Engineer: This site asks a binder to cover exposed hydrophobic side chains while accommodating the charges and loop backbone around them. The target is a DUF7736 domain-containing protein: MTKREAAVLEIYTGTVMLEEDDRKYTQQYIEKLLGRSFSYVELLNENFTAELKERAKPDFLEICRNATDD

The starting design is a helical minibinder: SPLTRREKIVEKYLGKFRDTYKKYGEGSEKEFELYQQFSRLLRKILNVMADKVDDNSDAQLADLEAKAAKVFNSFAKAFIDQVNQ

Analyst: Its second and third helices face the target. Every structure and binding effect here comes from computation, not experiment.

Engineer: Binder Ala69, on helix 3, has no stable target contact. Does Ala69Lys improve binding over the start?

Analyst: No, predicted binding is on a par, so the start remains the incumbent. Lysine finds no partner either, and binder Phe38 loses contact with target Phe60.

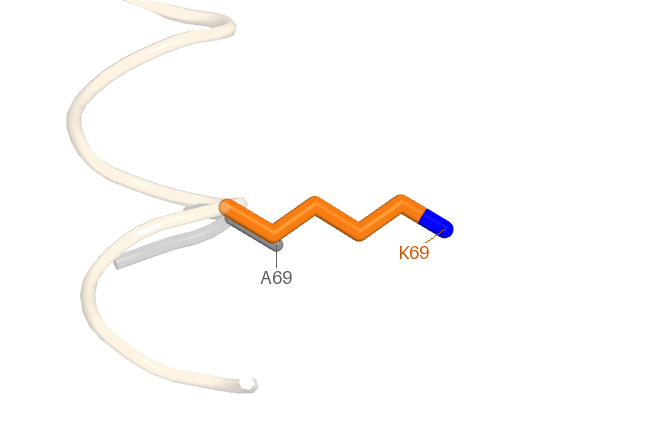
Ala69Lys, with no target residue near enough to draw; close-ups show old side chains gray, new ones orange and target residues blue. The close-ups each come from a single predicted structure, whose polar contacts are dashed; some don't hold up in repeat predictions, and the text doesn't count them.

Engineer: Binder Lys77, on helix 3, also lacks a lasting partner. Does Lys77Glu weaken binding?

Analyst: It is predicted to be stronger, in fact, and this mutant becomes the incumbent. Glutamate forms a salt bridge with target Lys53, probably replacing repulsion between like charges with attraction.

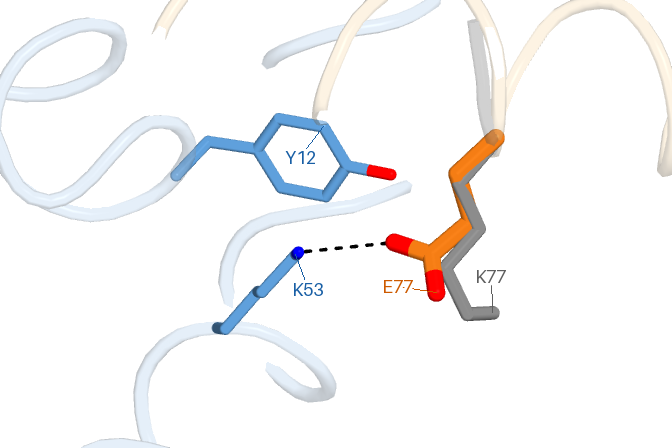
Lys77Glu with target Tyr12 and Lys53.

Engineer: Binder Ser74, on helix 3, rests against target Tyr12 and Thr13. Does Ser74Thr outperform the incumbent?

Analyst: No, they are predicted to perform alike, so serine stays. Threonine touches the same residues, and its extra methyl apparently adds little.

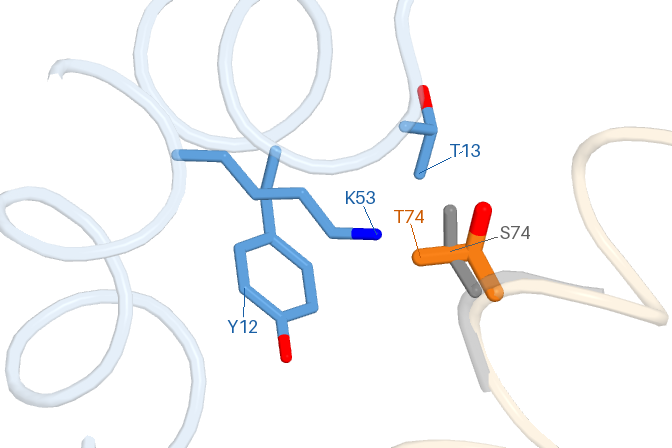
Ser74Thr with target Tyr12, Thr13 and Lys53.

Engineer: On helix 2, binder Arg40 hydrogen-bonds to the target's Ala67 backbone, lies against Thr68 and forms a salt bridge with Asp69. Does binding rise after Arg40Met?

Analyst: No, computed binding stays flat, and arginine remains. Methionine lies along the same residues without the polar bonds, which may be worth little in competition with water.

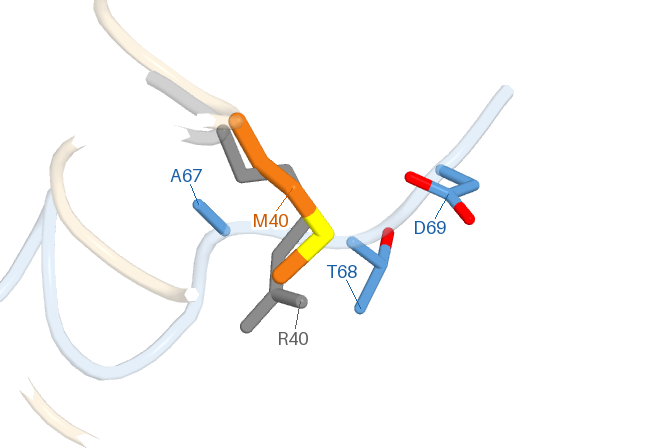
Arg40Met with target Ala67, Thr68 and Asp69.

Engineer: Binder Val71, on helix 3, touches target Thr13 and Thr15. Is Val71Ile likely to make the binder stickier?

Analyst: No, binding is expected to be unchanged, so valine stays. Isoleucine also reaches target Met17, but binder Leu41 loses target Leu9, and binder Lys52 loses its hydrogen bond to the Met17 backbone. These changes may cancel.

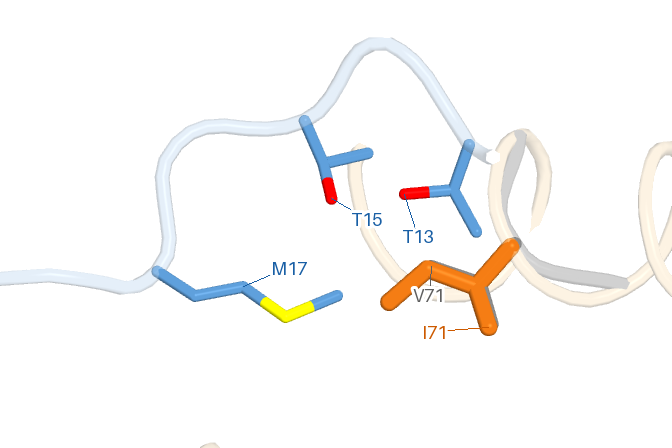
Val71Ile with target Thr13, Thr15 and Met17.

Engineer: Binder Gln82, late in helix 3, lies against target Leu61. How does Gln82Asn compare with the incumbent?

Analyst: Its predicted affinity falls far short, and glutamine stays. Asparagine, a methylene shorter, only grazes Leu61. Reach may matter, though that contact alone doesn't explain so large a drop.

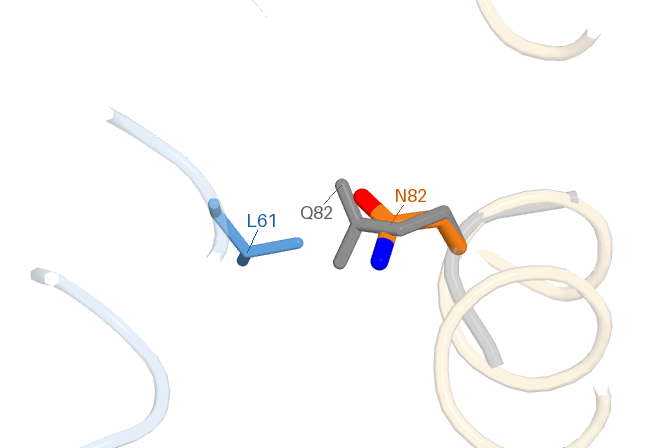
Gln82Asn with target Leu61.

Engineer: Binder Lys70, on helix 3, leans on target Thr15. Does Lys70Tyr improve binding?

Analyst: No, predicted binding declines, so lysine stays. Tyrosine only brushes target Thr13 and Thr15. Its rigid, bulky ring may fit poorly beside this loop.

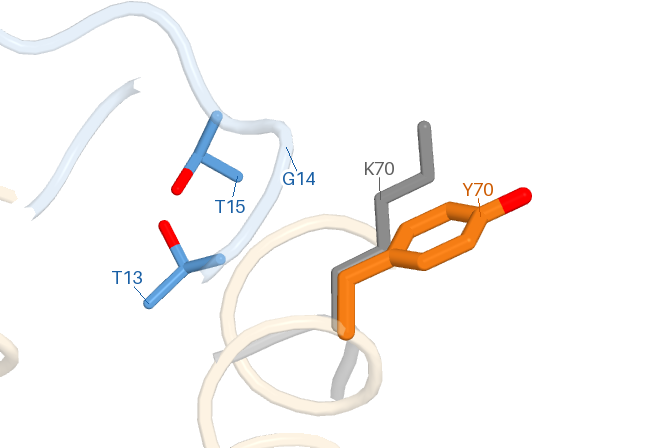
Lys70Tyr with target Thr13, Gly14 and Thr15.

Engineer: Binder Lys44, on helix 2, bonds to the target's Thr68 backbone and pairs with its Asp70, while binder Glu77 pairs with target Lys53. Does Lys44Asn with Glu77Gln weaken binding?

Analyst: Yes, it is modelled as a weaker binder, and neither edit is kept. Asparagine makes no lasting contact, and glutamine holds Lys53 by only a hydrogen bond. Losing the salt bridges plausibly hurts, but the edits' shares can't be separated.

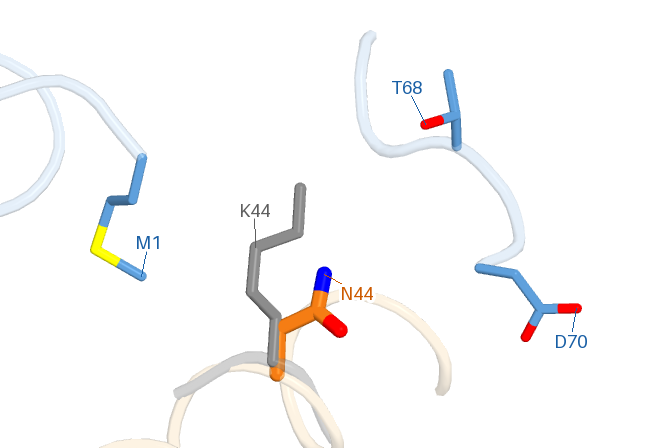
Lys44Asn with target Met1, Thr68 and Asp70.

Engineer: On helix 3, binder Ala78 nestles against target Tyr12 and Phe60, and binder Asp81 pairs with target Lys57. Does Ala78Trp with Asp81Trp outperform the incumbent?

Analyst: No, it is predicted to underperform by a wide margin and is dropped. Binder Trp78 touches target Tyr12, Lys57 and Phe60, but Trp81 has no steady partner. Farther off, binder Lys52 loses its bonds to target Met17 and Glu19, suggesting that the added bulk shifts the binder.

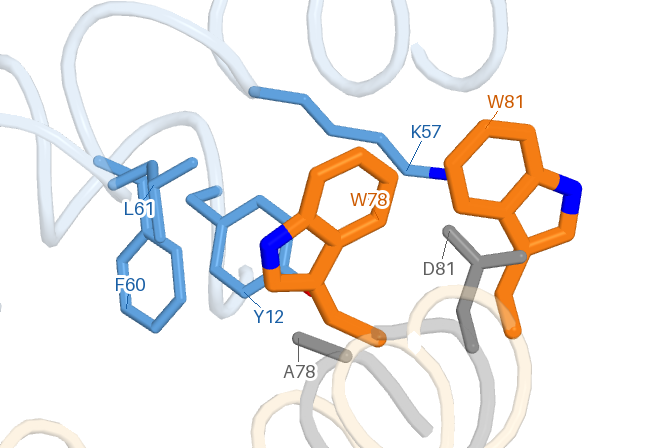
Ala78Trp and Asp81Trp with target Tyr12, Lys57, Phe60 and Leu61.

Engineer: On helix 2, binder Ile45 touches target Leu9 and Met17, while binder Met49 has no stable contact. Is Ile45Thr with Met49Leu likely to be stickier?

Analyst: Yes, it is predicted to be stickier and becomes the incumbent, with Glu77 retained. Threonine keeps isoleucine's partners, and leucine reaches target Thr15 and Met17. Binder Val48, Lys67 and Phe75 gain contacts with target Met17, Thr15 and Leu9 respectively, although binder Lys70 leaves Thr15. The pair seems to seat the binder more snugly, but neither edit can be credited alone.

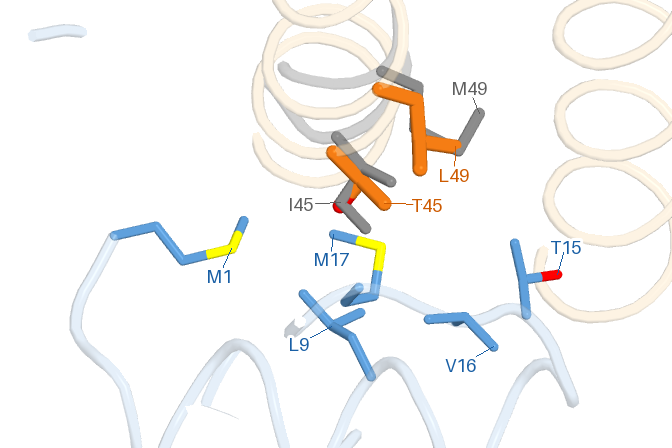
Ile45Thr and Met49Leu with target Leu9, Thr15 and Met17.

Engineer: Binder Phe17, on helix 1, has no regular target contact, and binder Val48, on helix 2, touches target Met1 and Met17. How does Phe17Leu with Val48Ala compare?

Analyst: It closely matches the incumbent in predicted affinity and is not kept. Leucine stays off the target and alanine only skims Met17, so valine's packing appears dispensable here.

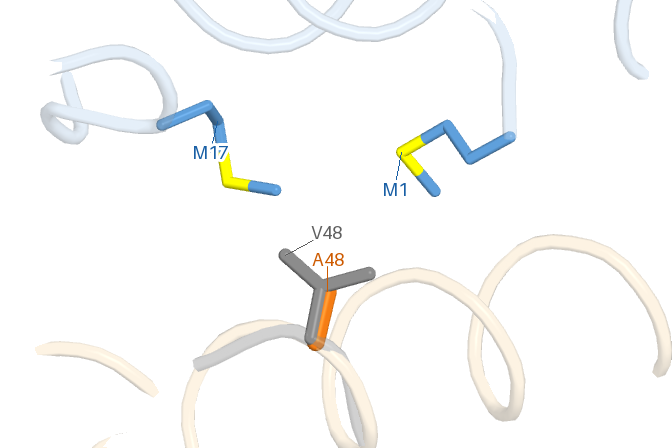
Val48Ala with target Met1 and Met17.

Engineer: Binder Arg40 holds target Ala67 and Asp69, and binder Lys44 now hydrogen-bonds to target Thr68. Does Arg40Tyr with Lys44Gly improve binding?

Analyst: No, predicted binding is on a par, and the incumbent stands. Tyrosine lies along target Ala67, Thr68 and Asp69, while glycine hardly reaches target Met1. Binder Gln37 gains a hydrogen bond to the target's Arg65 backbone. Either the new contacts compensate or the old bonds contribute little.

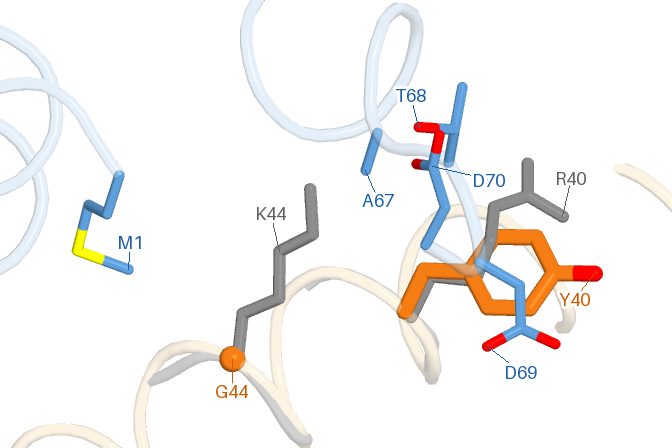
Arg40Tyr and Lys44Gly with target Met1, Ala67, Thr68, Asp69 and Asp70.

Engineer: Binder Phe75, on helix 3, sits among target Leu9, Thr13 and Phe60, and binder Gln82 meets target Leu61. Does Phe75Asn with Gln82Ile weaken binding?

Analyst: Yes, predicted binding is weaker, so both are dropped. Isoleucine still meets Leu61, but asparagine keeps only a glancing contact with Phe60. Replacing a ring with a small polar group probably leaves this hydrophobic patch poorly filled, though the mutant doesn't isolate that edit.

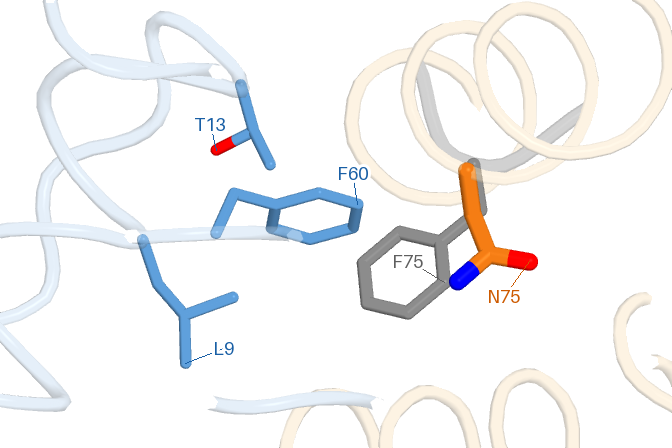
Phe75Asn with target Leu9, Thr13 and Phe60.

Engineer: Binder Lys70 now hydrogen-bonds to the backbone of target Gly14. Does binding rise after Lys70Ala?

Analyst: No, computed binding stays flat, and lysine remains. Alanine loses that bond and scarcely meets target Thr13 and Thr15, while binder Ser74 gains a hydrogen bond to target Lys53. Tyrosine's earlier penalty may therefore reflect its bulk more than the loss of lysine, though the incumbent has since changed.

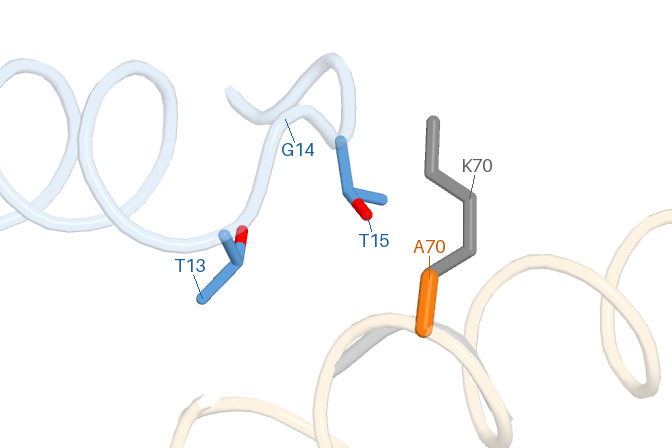
Lys70Ala with target Thr13, Gly14 and Thr15.

Engineer: Binder Phe38, on helix 2, covers target Phe60, Leu61 and Cys64, and binder Gln82 also touches Leu61. Is Phe38Leu with Gln82Glu likely to be stickier?

Analyst: No, binding is expected to be unchanged, and neither is kept. Leucine retains Phe60 and Cys64, while glutamate only grazes target Lys57 and Leu61. Looser contact with Leu61 is thus tolerated here, perhaps helped by a negative charge near Lys57, and the large Gln82Asn penalty remains unexplained.

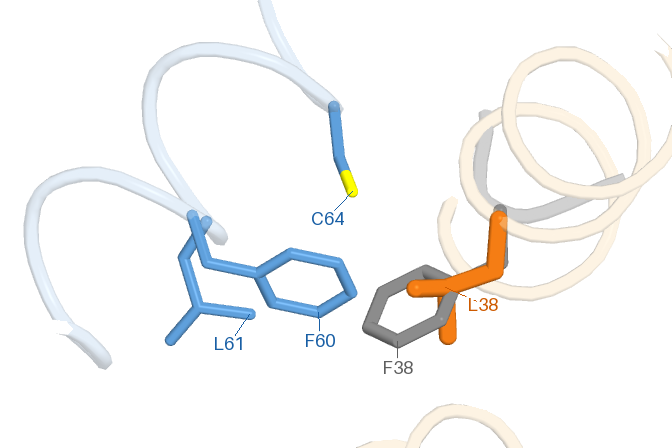
Phe38Leu with target Phe60, Leu61 and Cys64.

Engineer: Binder Arg40 still bonds to target Ala67 and Asp69. How does Arg40Pro compare with the incumbent?

Analyst: Predicted affinity matches closely, so arginine stays. Proline touches both residues without the polar bonds, again suggesting a permissive position, although proline generally strains a helix.

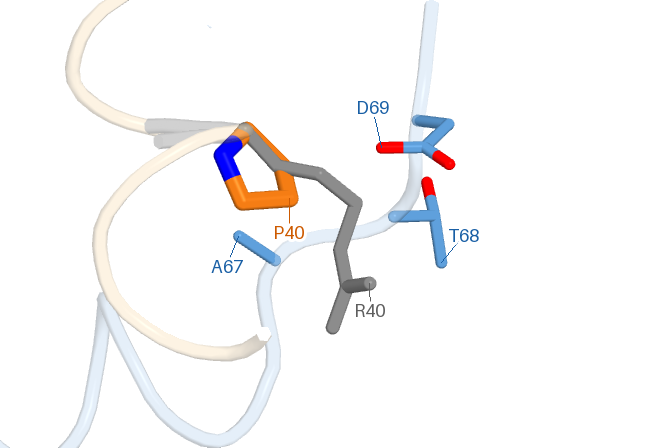
Arg40Pro with target Ala67, Thr68 and Asp69.

Engineer: Which design ranks best overall?

Analyst: The one carrying Lys77Glu, Ile45Thr and Met49Leu, which has a confidently modelled interface and is predicted to bind far better than the start: SPLTRREKIVEKYLGKFRDTYKKYGEGSEKEFELYQQFSRLLRKTLNVLADKVDDNSDAQLADLEAKAAKVFNSFAEAFIDQVNQ

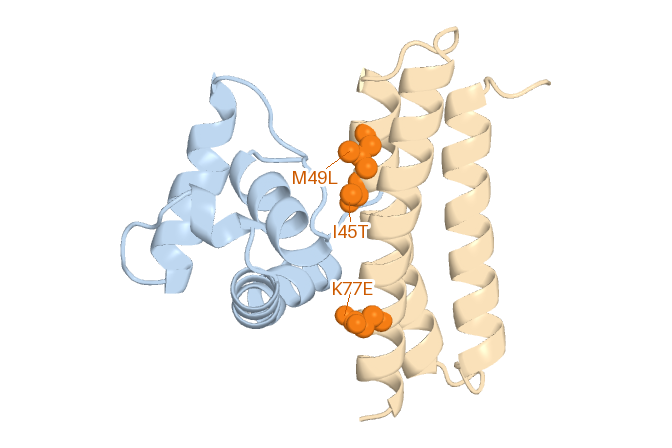
The final complex, with the target pale blue, the binder pale orange and side chains that differ from the start as orange spheres.

Engineer: What does this target want from a binder?

Analyst: The predictions favor a hydrophobic center, with binder Phe38, Leu41 and Phe75 covering the patch around target Leu9, Phe60 and Cys64. Leu41 is never varied, and leucine appears tolerable at 38. Beside this center they favor binder Thr45 and Leu49 together against target Met17, and acidic side chains at binder 77 and 81 facing target Lys53 and Lys57. Binder position 40 accepts varied chemistry, and an extra methyl at 71 or 74 brings no predicted gain.

They disfavor asparagine at binder 82 and tyrosine at 70. On the evidence of paired edits only, they also favor keeping a large hydrophobe at 75, keeping 78 small alongside an acidic 81, and not neutralizing 44 and 77 together.